The target is a core-binding (CB) domain-containing protein from Bacillaceae.

Target sequence: MNFTDYLINVKNLNEVKASQYNHRLSTLKKYRIYNNEKVLSIHMLKRIKSLSKDTTKQYLRTINYHIEFLNDHNRM

Starting antibody Fv, with heavy (H:) and light (L:) chains each numbered sequentially: VH: QVQLVQSGAEVKKPGASVKVSCKASGYGFTDSIFHWVRQAPGQGLEWMGRIDLFFDTTKYAPRLQDRVTMTRDTSTSTVYMELSSLRSEDTAVYYCARQDGDNHLYWGQGTTVTVSS VL: DVVMTQSPLSLPVTLGQPASISCKSSQSLLVDDGDSLLNWFQQRPGQSPRRLIYEASNRDSGVPDRFSGSGSGTDFTLKISRVEAEDVGVYYCMQNRHDPKTFGQGTRLEIK

The predicted pose of the binder on its target:
Amino acid sequence: MNFTDYLINVKNLNEVKASQYNHRLSTLKKYRIYNNEKVLSIHMLKRIKSLSKDTTKQYLRTINYHIEFLNDHNRM
Amino acid sequence: QVQLVQSGAEVKKPGASVKVSCKASGYGFTDSIFHWVRQAPGQGLEWMGRIDLFFDTTKYAPRLQDRVTMTRDTSTSTVYMELSSLRSEDTAVYYCARQDGDNHLYWGQGTTVTVSS
Amino acid sequence: DVVMTQSPLSLPVTLGQPASISCKSSQSLLVDDGDSLLNWFQQRPGQSPRRLIYEASNRDSGVPDRFSGSGSGTDFTLKISRVEAEDVGVYYCMQNRHDPKTFGQGTRLEIK
Repeated sequence: MNFTDYLINVKNLNEVKASQYNHRLSTLKKYRIYNNEKVLSIHMLKRIKSLSKDTTKQYLRTINYHIEFLNDHNRM
Repeated sequence: QVQLVQSGAEVKKPGASVKVSCKASGYGFTDSIFHWVRQAPGQGLEWMGRIDLFFDTTKYAPRLQDRVTMTRDTSTSTVYMELSSLRSEDTAVYYCARQDGDNHLYWGQGTTVTVSS
Repeated sequence: DVVMTQSPLSLPVTLGQPASISCKSSQSLLVDDGDSLLNWFQQRPGQSPRRLIYEASNRDSGVPDRFSGSGSGTDFTLKISRVEAEDVGVYYCMQNRHDPKTFGQGTRLEIK
């Protein structure tokens, strides 16, 4: 199960929303803010605020959903 | 600058098929979802279906499911909508709409399809 | 199919005055992240549709701030604070939560 399948099938989102989260995840990796860490750090938060003041909350939710996804795989 | 350019107007007889193309410019073609929406003269908008290029899936409106096929050609950045067994009520302007990964939505200029005997 | 019901269907407005369009959905448009997947479109005469509002309240890029969307779940409103001549056209709500995607009937805005 990949992250987008998780968003659709576990988080009850649709393909449109899943595309948004995937794009934000890709942006976070492009700027080296997030790279599959399993915890959110203060340094990530600071860098996200610098990247996008108006959408900080959406980027944080993206990281939290990805951390949930990684932890869900650990249950298996 | 994202643009969607659709193929030209078509006149068809009942029972024929039509295939409308929608050529996209810019990056992110395979990160996009393309919707097809039609509008009969003087009427509202009807969603026909989507092709999701990221997951390579399609979903069609149940009313059209037996007659519509949506495909893509990644090498030319083009999506297609084919509607078969045409009827006079299929006379409409057919639009493609591209939703990219940033949730921007872009529309083609529309393709008029006229079905008449 | 999710039924989207707009009111009014015809909306004559004096230039410079506010306008308000209601859209009601037969099913909830909420997703688990708290957003309501309701779009508003404008179609000017002879043109392709243009999205104004996505996720109930977010203005699309290049949309003037006189347009605002509100509502959640099943009940939604598009407001134009001061109608201008360029706002003439048909306005559609569309639900983007459920398949098939469905539009309201449209509201024709005219200057009286």

All structures and effects on binding described here are computed predictions, and none has been confirmed by experiment.

The first mutant is H:R50Y/L:L37K, in CDR-H2 and CDR-L1. The starting design cannot be placed reliably on the target, so the old contacts are unknown. The pair is predicted to diminish binding. Its placement is also uncertain, leaving no structural explanation, and the start remains the current lead.

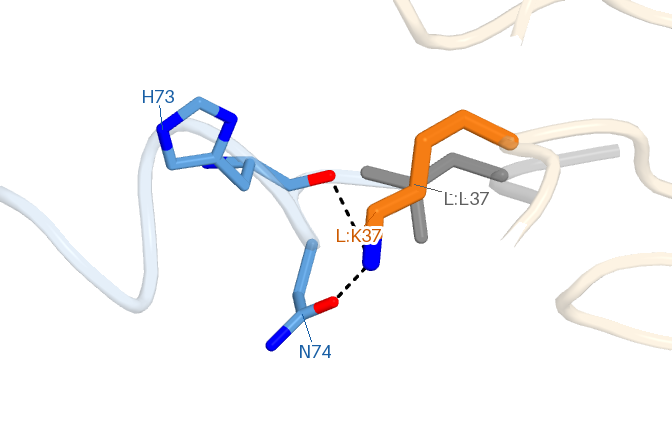
L:L37K near target H73 and N74, with the old binder laid onto the new pose, the old side chain gray, the new one orange and target residues blue. Dashes in these pictures mark polar contacts in a single prediction; the text counts only contacts that most of the models share.

H:D52K reverses a charge in CDR-H2, again with no known contacts. It is predicted to diminish binding and is dropped. Without a trustworthy pose, the cause stays open.

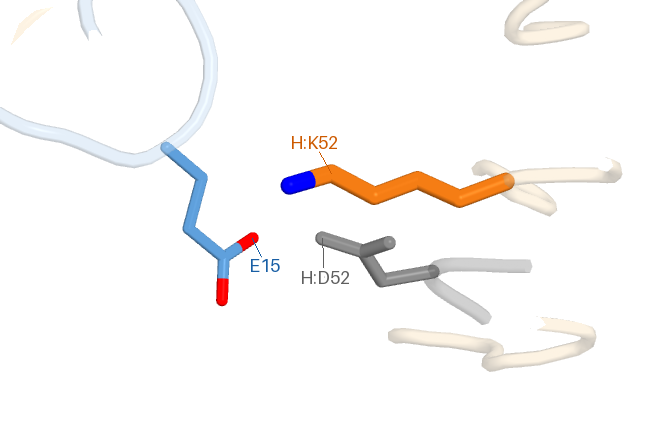
H:D52K beside target E15.

H:F55M/L:K101F changes residues in CDR-H2 and CDR-L3 whose partners are likewise undefined. It is predicted to boost binding greatly and becomes the current lead. A credible pose appears, with H:M55 against target T4, S19 and N22, and L:F101 against target V16. Flexible methionine may fit the helical surface, and phenylalanine should suit a valine better than lysine does, but neither replacement can be credited alone.

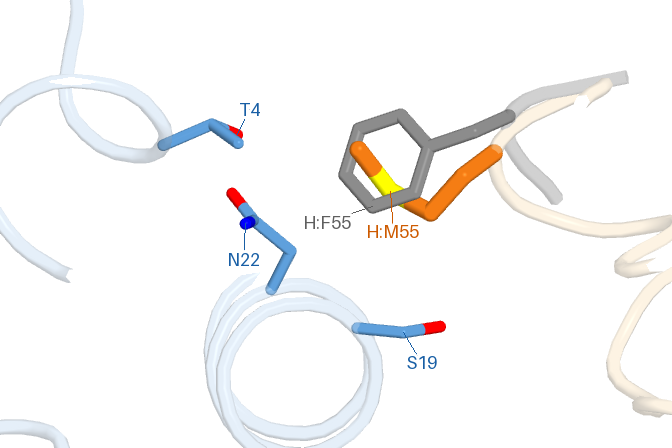
H:F55M with target T4, S19 and N22, the old binder laid onto the new pose.

Next comes H:F54I/L:D33T. H:F54 rests on target N22 and H23. L:D33 forms salt bridges with target K17 and R61, hydrogen-bonds to Y21 and touches L13 and Y65. The pair is predicted to diminish binding sharply, and the pose becomes unreliable. Losing the ring, the charge or both could be responsible.

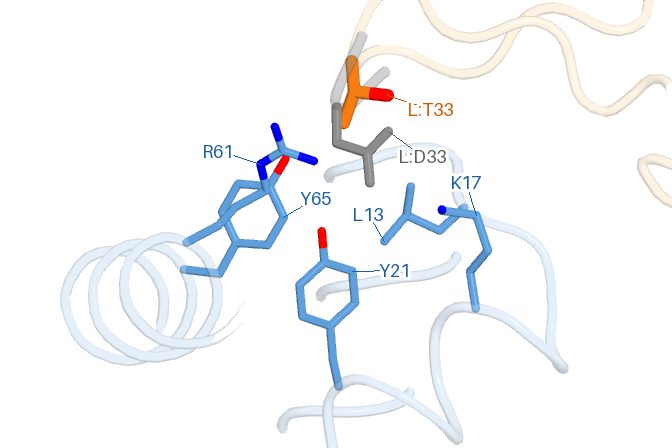
L:D33T among target L13, K17, Y21, R61 and Y65.

H:G101L adds a side chain to a CDR-H3 glycine that only grazes target H23. This is predicted to diminish binding, although the leucine lies against H23 and H:D31 gains a hydrogen bond to it. The contacts do not explain the loss; the loop may need glycine's flexibility.

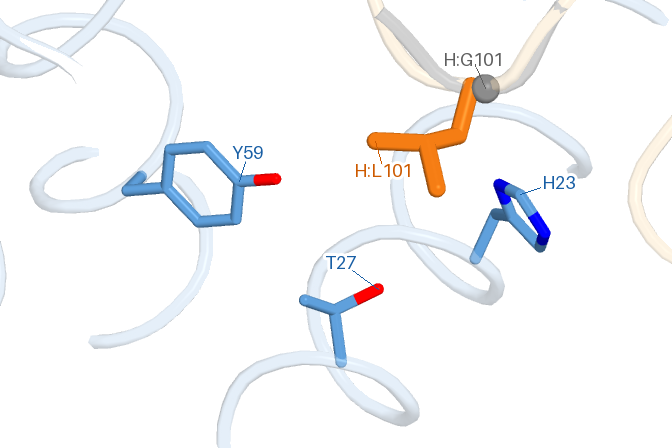
H:G101L near target H23, T27 and Y59.

L:D32G removes a CDR-L1 side chain that leans on target K11 and N12. Predicted to boost binding, this mutant becomes the current lead. The glycine backbone hydrogen-bonds to the backbone of target N12, and L:R97 also gains a hydrogen bond to N12. Removing the side chain probably lets the two loops settle together.

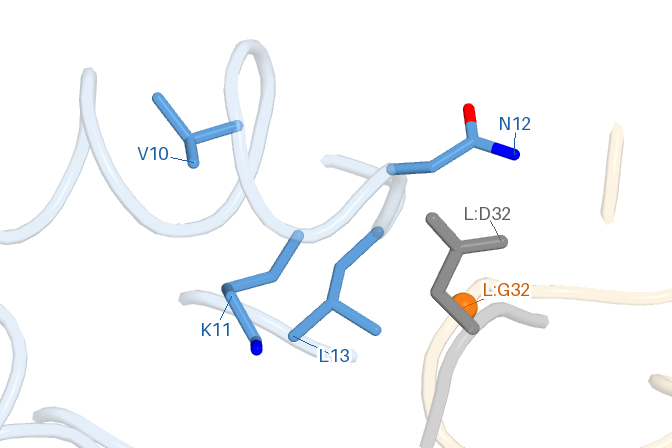
L:D32G beside target V10, K11, N12 and L13.

L:G32K puts a long, positive side chain on the glycine that bonds to target N12. The replacement is predicted to diminish binding greatly. The lysine touches target K11 and N12 without the backbone bond, and H:M55 loses contact with target N22. Bulk probably holds the loops apart, and repulsion from K11 may add to the cost.

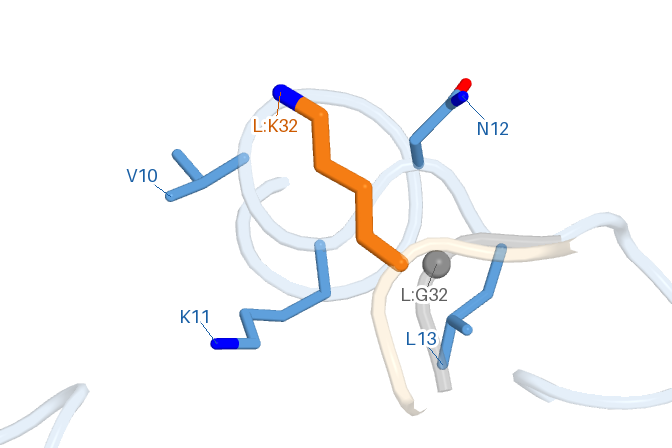
L:G32K beside target V10, K11, N12 and L13.

In L:D35K, lysine replaces a CDR-L1 aspartate that forms a salt bridge with target K17. The reversal is predicted to diminish binding. The lysine merely brushes target K17 and R61, and this basic patch presumably prefers an acidic partner.

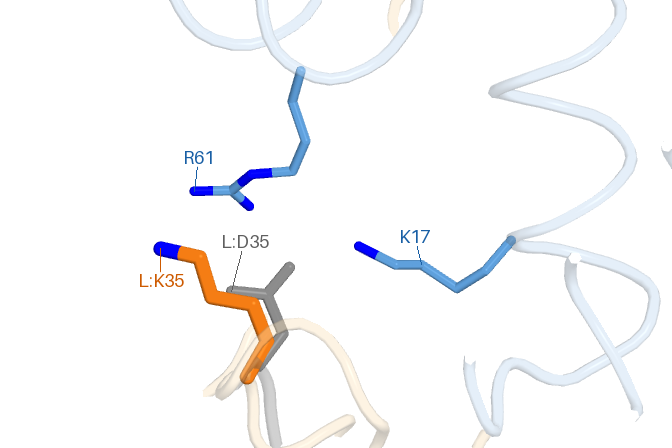
L:D35K with target K17 and R61.

H:M55R exchanges the methionine, now lying on target S19 and N22, for arginine. It is predicted to diminish binding. The arginine hydrogen-bonds to target T4 but gives up that packing, and L:R97 loses its bond to target N12. A snug fit seems more valuable here than the new polar contact.

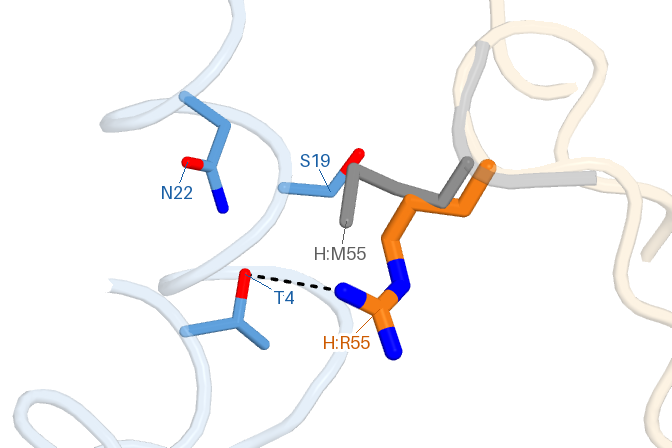
H:M55R near target T4, S19 and N22.

H:F54P/H:G101D alters the ring covering target N22, H23 and S26, along with the glycine at the edge of H23. Together they are predicted to diminish binding severely. The proline hardly reaches target S19, and H:M55 leaves N22, while the aspartate hydrogen-bonds to target H23 and adds a backbone bond with R24. Lost aromatic packing may outweigh these gains, though the two effects cannot be separated.

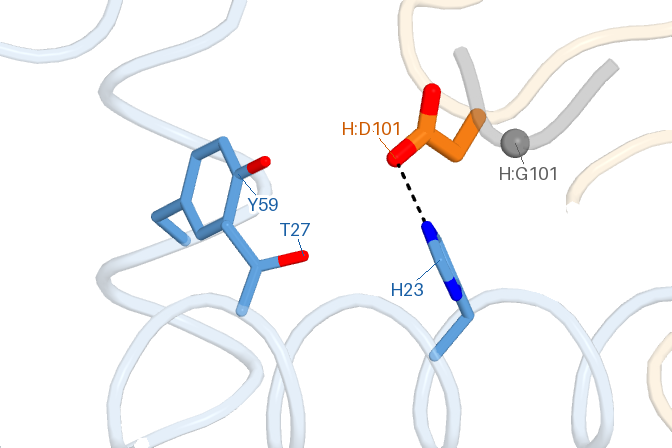
H:G101D near target H23, T27 and Y59.

L:L37D puts an acid in place of a leucine that rests against target K17. This is predicted to diminish binding markedly. Yet the aspartate forms a salt bridge with K17 and a hydrogen bond to target N14. CDR-H3 gains backbone bonds with target Q20 and R24, while H:M55 loses N22. The contacts alone do not account for so large a drop; stripping water from the new charge may cost more than its pairing returns.

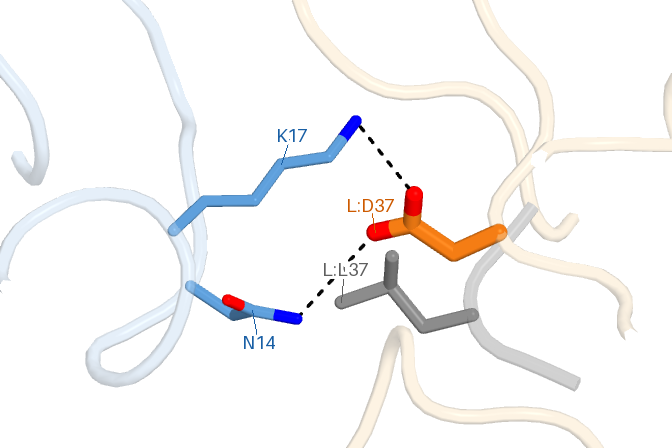
L:L37D with target N14 and K17.

L:V31D introduces an acid where a CDR-L1 valine touches target L13. The replacement is predicted to boost binding and joins the current lead. The aspartate keeps the L13 contact and forms a salt bridge with target K17, which L:E55 relinquishes. H:K59 gains a salt bridge with target E15, and L:D33 trades packing for a hydrogen bond at target Y65. This position probably offers K17 a better-placed negative charge.

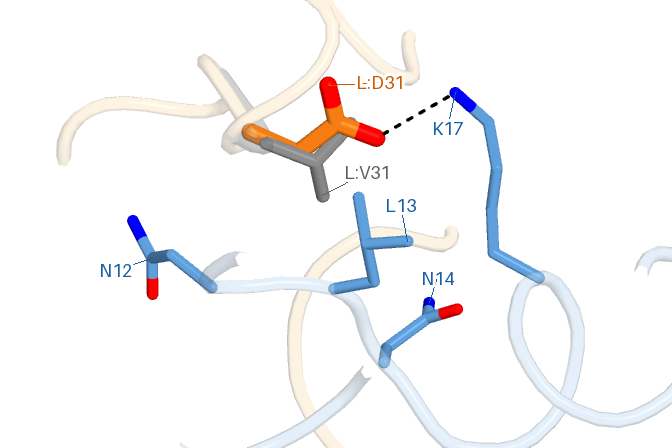
L:V31D among target N12, L13, N14 and K17.

L:N96P changes a CDR-L3 residue that makes a backbone hydrogen bond to target N14. Predicted binding is about the same, and the current lead keeps its asparagine. The bond survives with proline, which suggests that the side chain matters little.

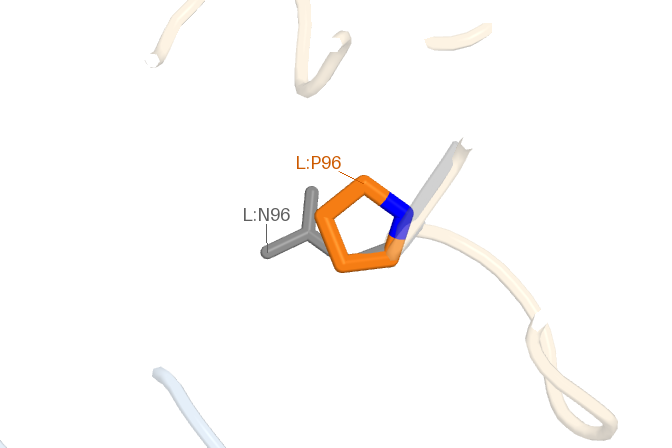
L:N96P, with no target residue near enough to be drawn.

L:G32Y places an aromatic ring on the glycine whose backbone pairs with target N12. It is predicted to diminish binding. The tyrosine lies against target K11, but the backbone bond disappears, as do the L:R97 bond to N12 and the L:D33 contact with target L13. Aspartate, lysine and tyrosine all trail glycine here, pointing to a lack of room regardless of charge.

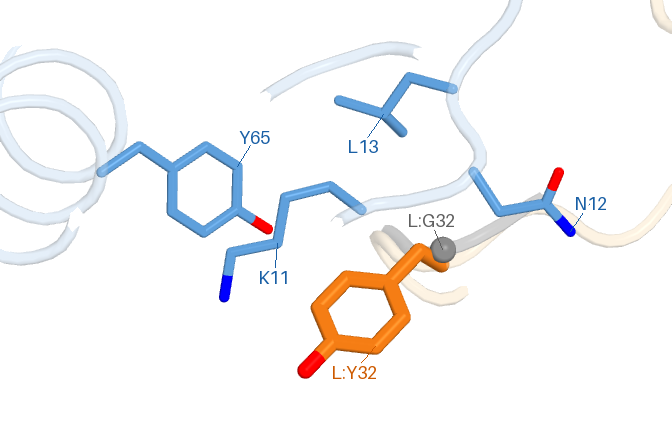
L:G32Y near target K11, N12, L13 and Y65.

H:K59R swaps one basic residue for another at the CDR-H2 salt bridge with target E15. Predicted binding is essentially unchanged, so lysine stays. Arginine preserves the bridge and adds some packing against E15, suggesting that either positive side chain serves.

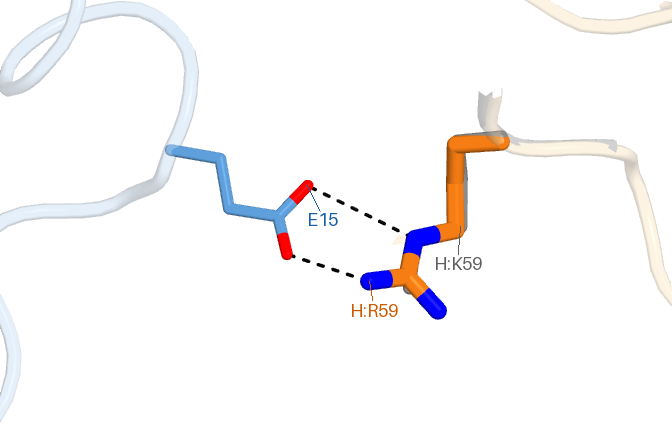
H:K59R beside target E15.

L:D31Y replaces the aspartate that touches target L13 and pairs with K17. The change is predicted to diminish binding steeply, and the antibody can no longer be placed with confidence. Since uncharged valine supported a pose here, the ring's bulk probably compounds the loss of charge.

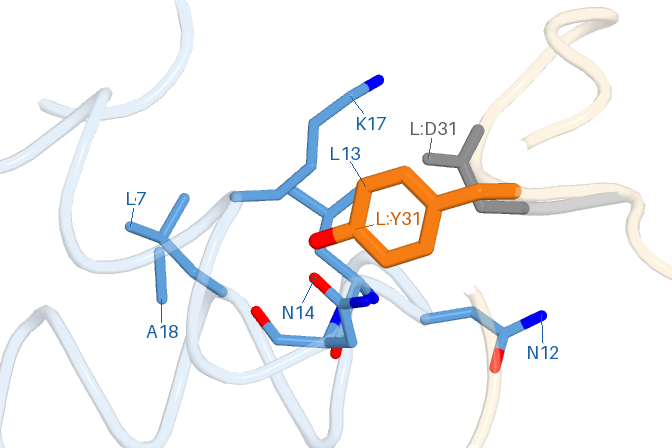
L:D31Y laid onto the earlier design's pose, with target L7, N12, L13, N14, K17 and A18.

L:D33W substitutes tryptophan for the aspartate that bridges to target K17 and R61 and hydrogen-bonds to Y21 and Y65. It is predicted to diminish binding greatly. The ring spreads over target L7, K11, L13, K17, Y21, R61 and Y65 but makes none of those polar bonds. CDR-H3 picks up contacts with target Q20, R24 and T55, while H:M55 loses N22 and H:K59 loses E15. Broad packing apparently cannot replace the charged network.

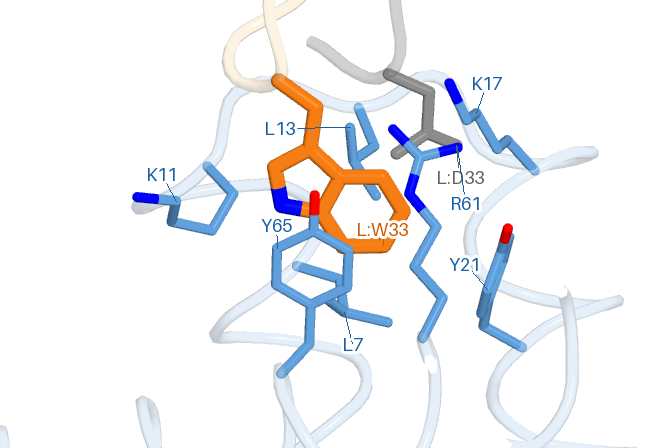
L:D33W among target L7, K11, L13, K17, Y21, R61 and Y65.

The best design overall carries H:F55M/L:V31D/L:D32G/L:K101F and is predicted to bind far better than the start.

Final sequence: VH: QVQLVQSGAEVKKPGASVKVSCKASGYGFTDSIFHWVRQAPGQGLEWMGRIDLFMDTTKYAPRLQDRVTMTRDTSTSTVYMELSSLRSEDTAVYYCARQDGDNHLYWGQGTTVTVSS VL: DVVMTQSPLSLPVTLGQPASISCKSSQSLLDGDGDSLLNWFQQRPGQSPRRLIYEASNRDSGVPDRFSGSGSGTDFTLKISRVEAEDVGVYYCMQNRHDPFTFGQGTRLEIK

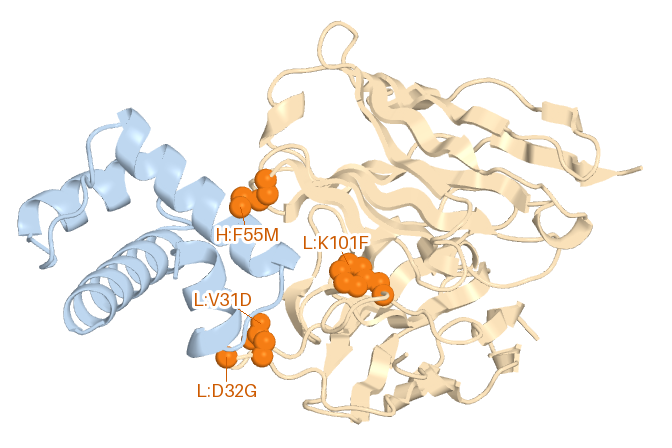
The whole final complex, with the target pale blue, the binder pale orange and side chains that differ from the start as orange spheres.

The predictions favor a binder that meets the basic patch at target K17 and R61 with short acidic side chains. L:D33 pairs with both and hydrogen-bonds to target Y21 and Y65, while L:D31 and L:D35 also engage K17. Within this loop, L:G32 appears to allow the close backbone approach to target N12, supported by L:R97.

Along the neighboring helix, the favored design uses hydrophobic side chains: H:F54 on target N22, H23 and S26, H:M55 on target S19 and N22, and L:F101 with H:I33 on target V16. The evidence for the two phenylalanines comes only from paired replacements. Around them, H:D31 and H:D52 hydrogen-bond to target H23 and S19 respectively, and H:R50 and H:K59 answer the negative charge of target E15. Arginine is tolerated at H:59, as is proline at L:96.

The predictions disfavor side chains at L:32, large aromatics at L:31 or L:33, positive charge at L:35 or H:55, lysine at H:52, aspartate at L:37 and leucine at H:101. Several of these add contacts and still lower predicted binding, so this target appears to reward well-placed charge and a close fit more than extra contact area.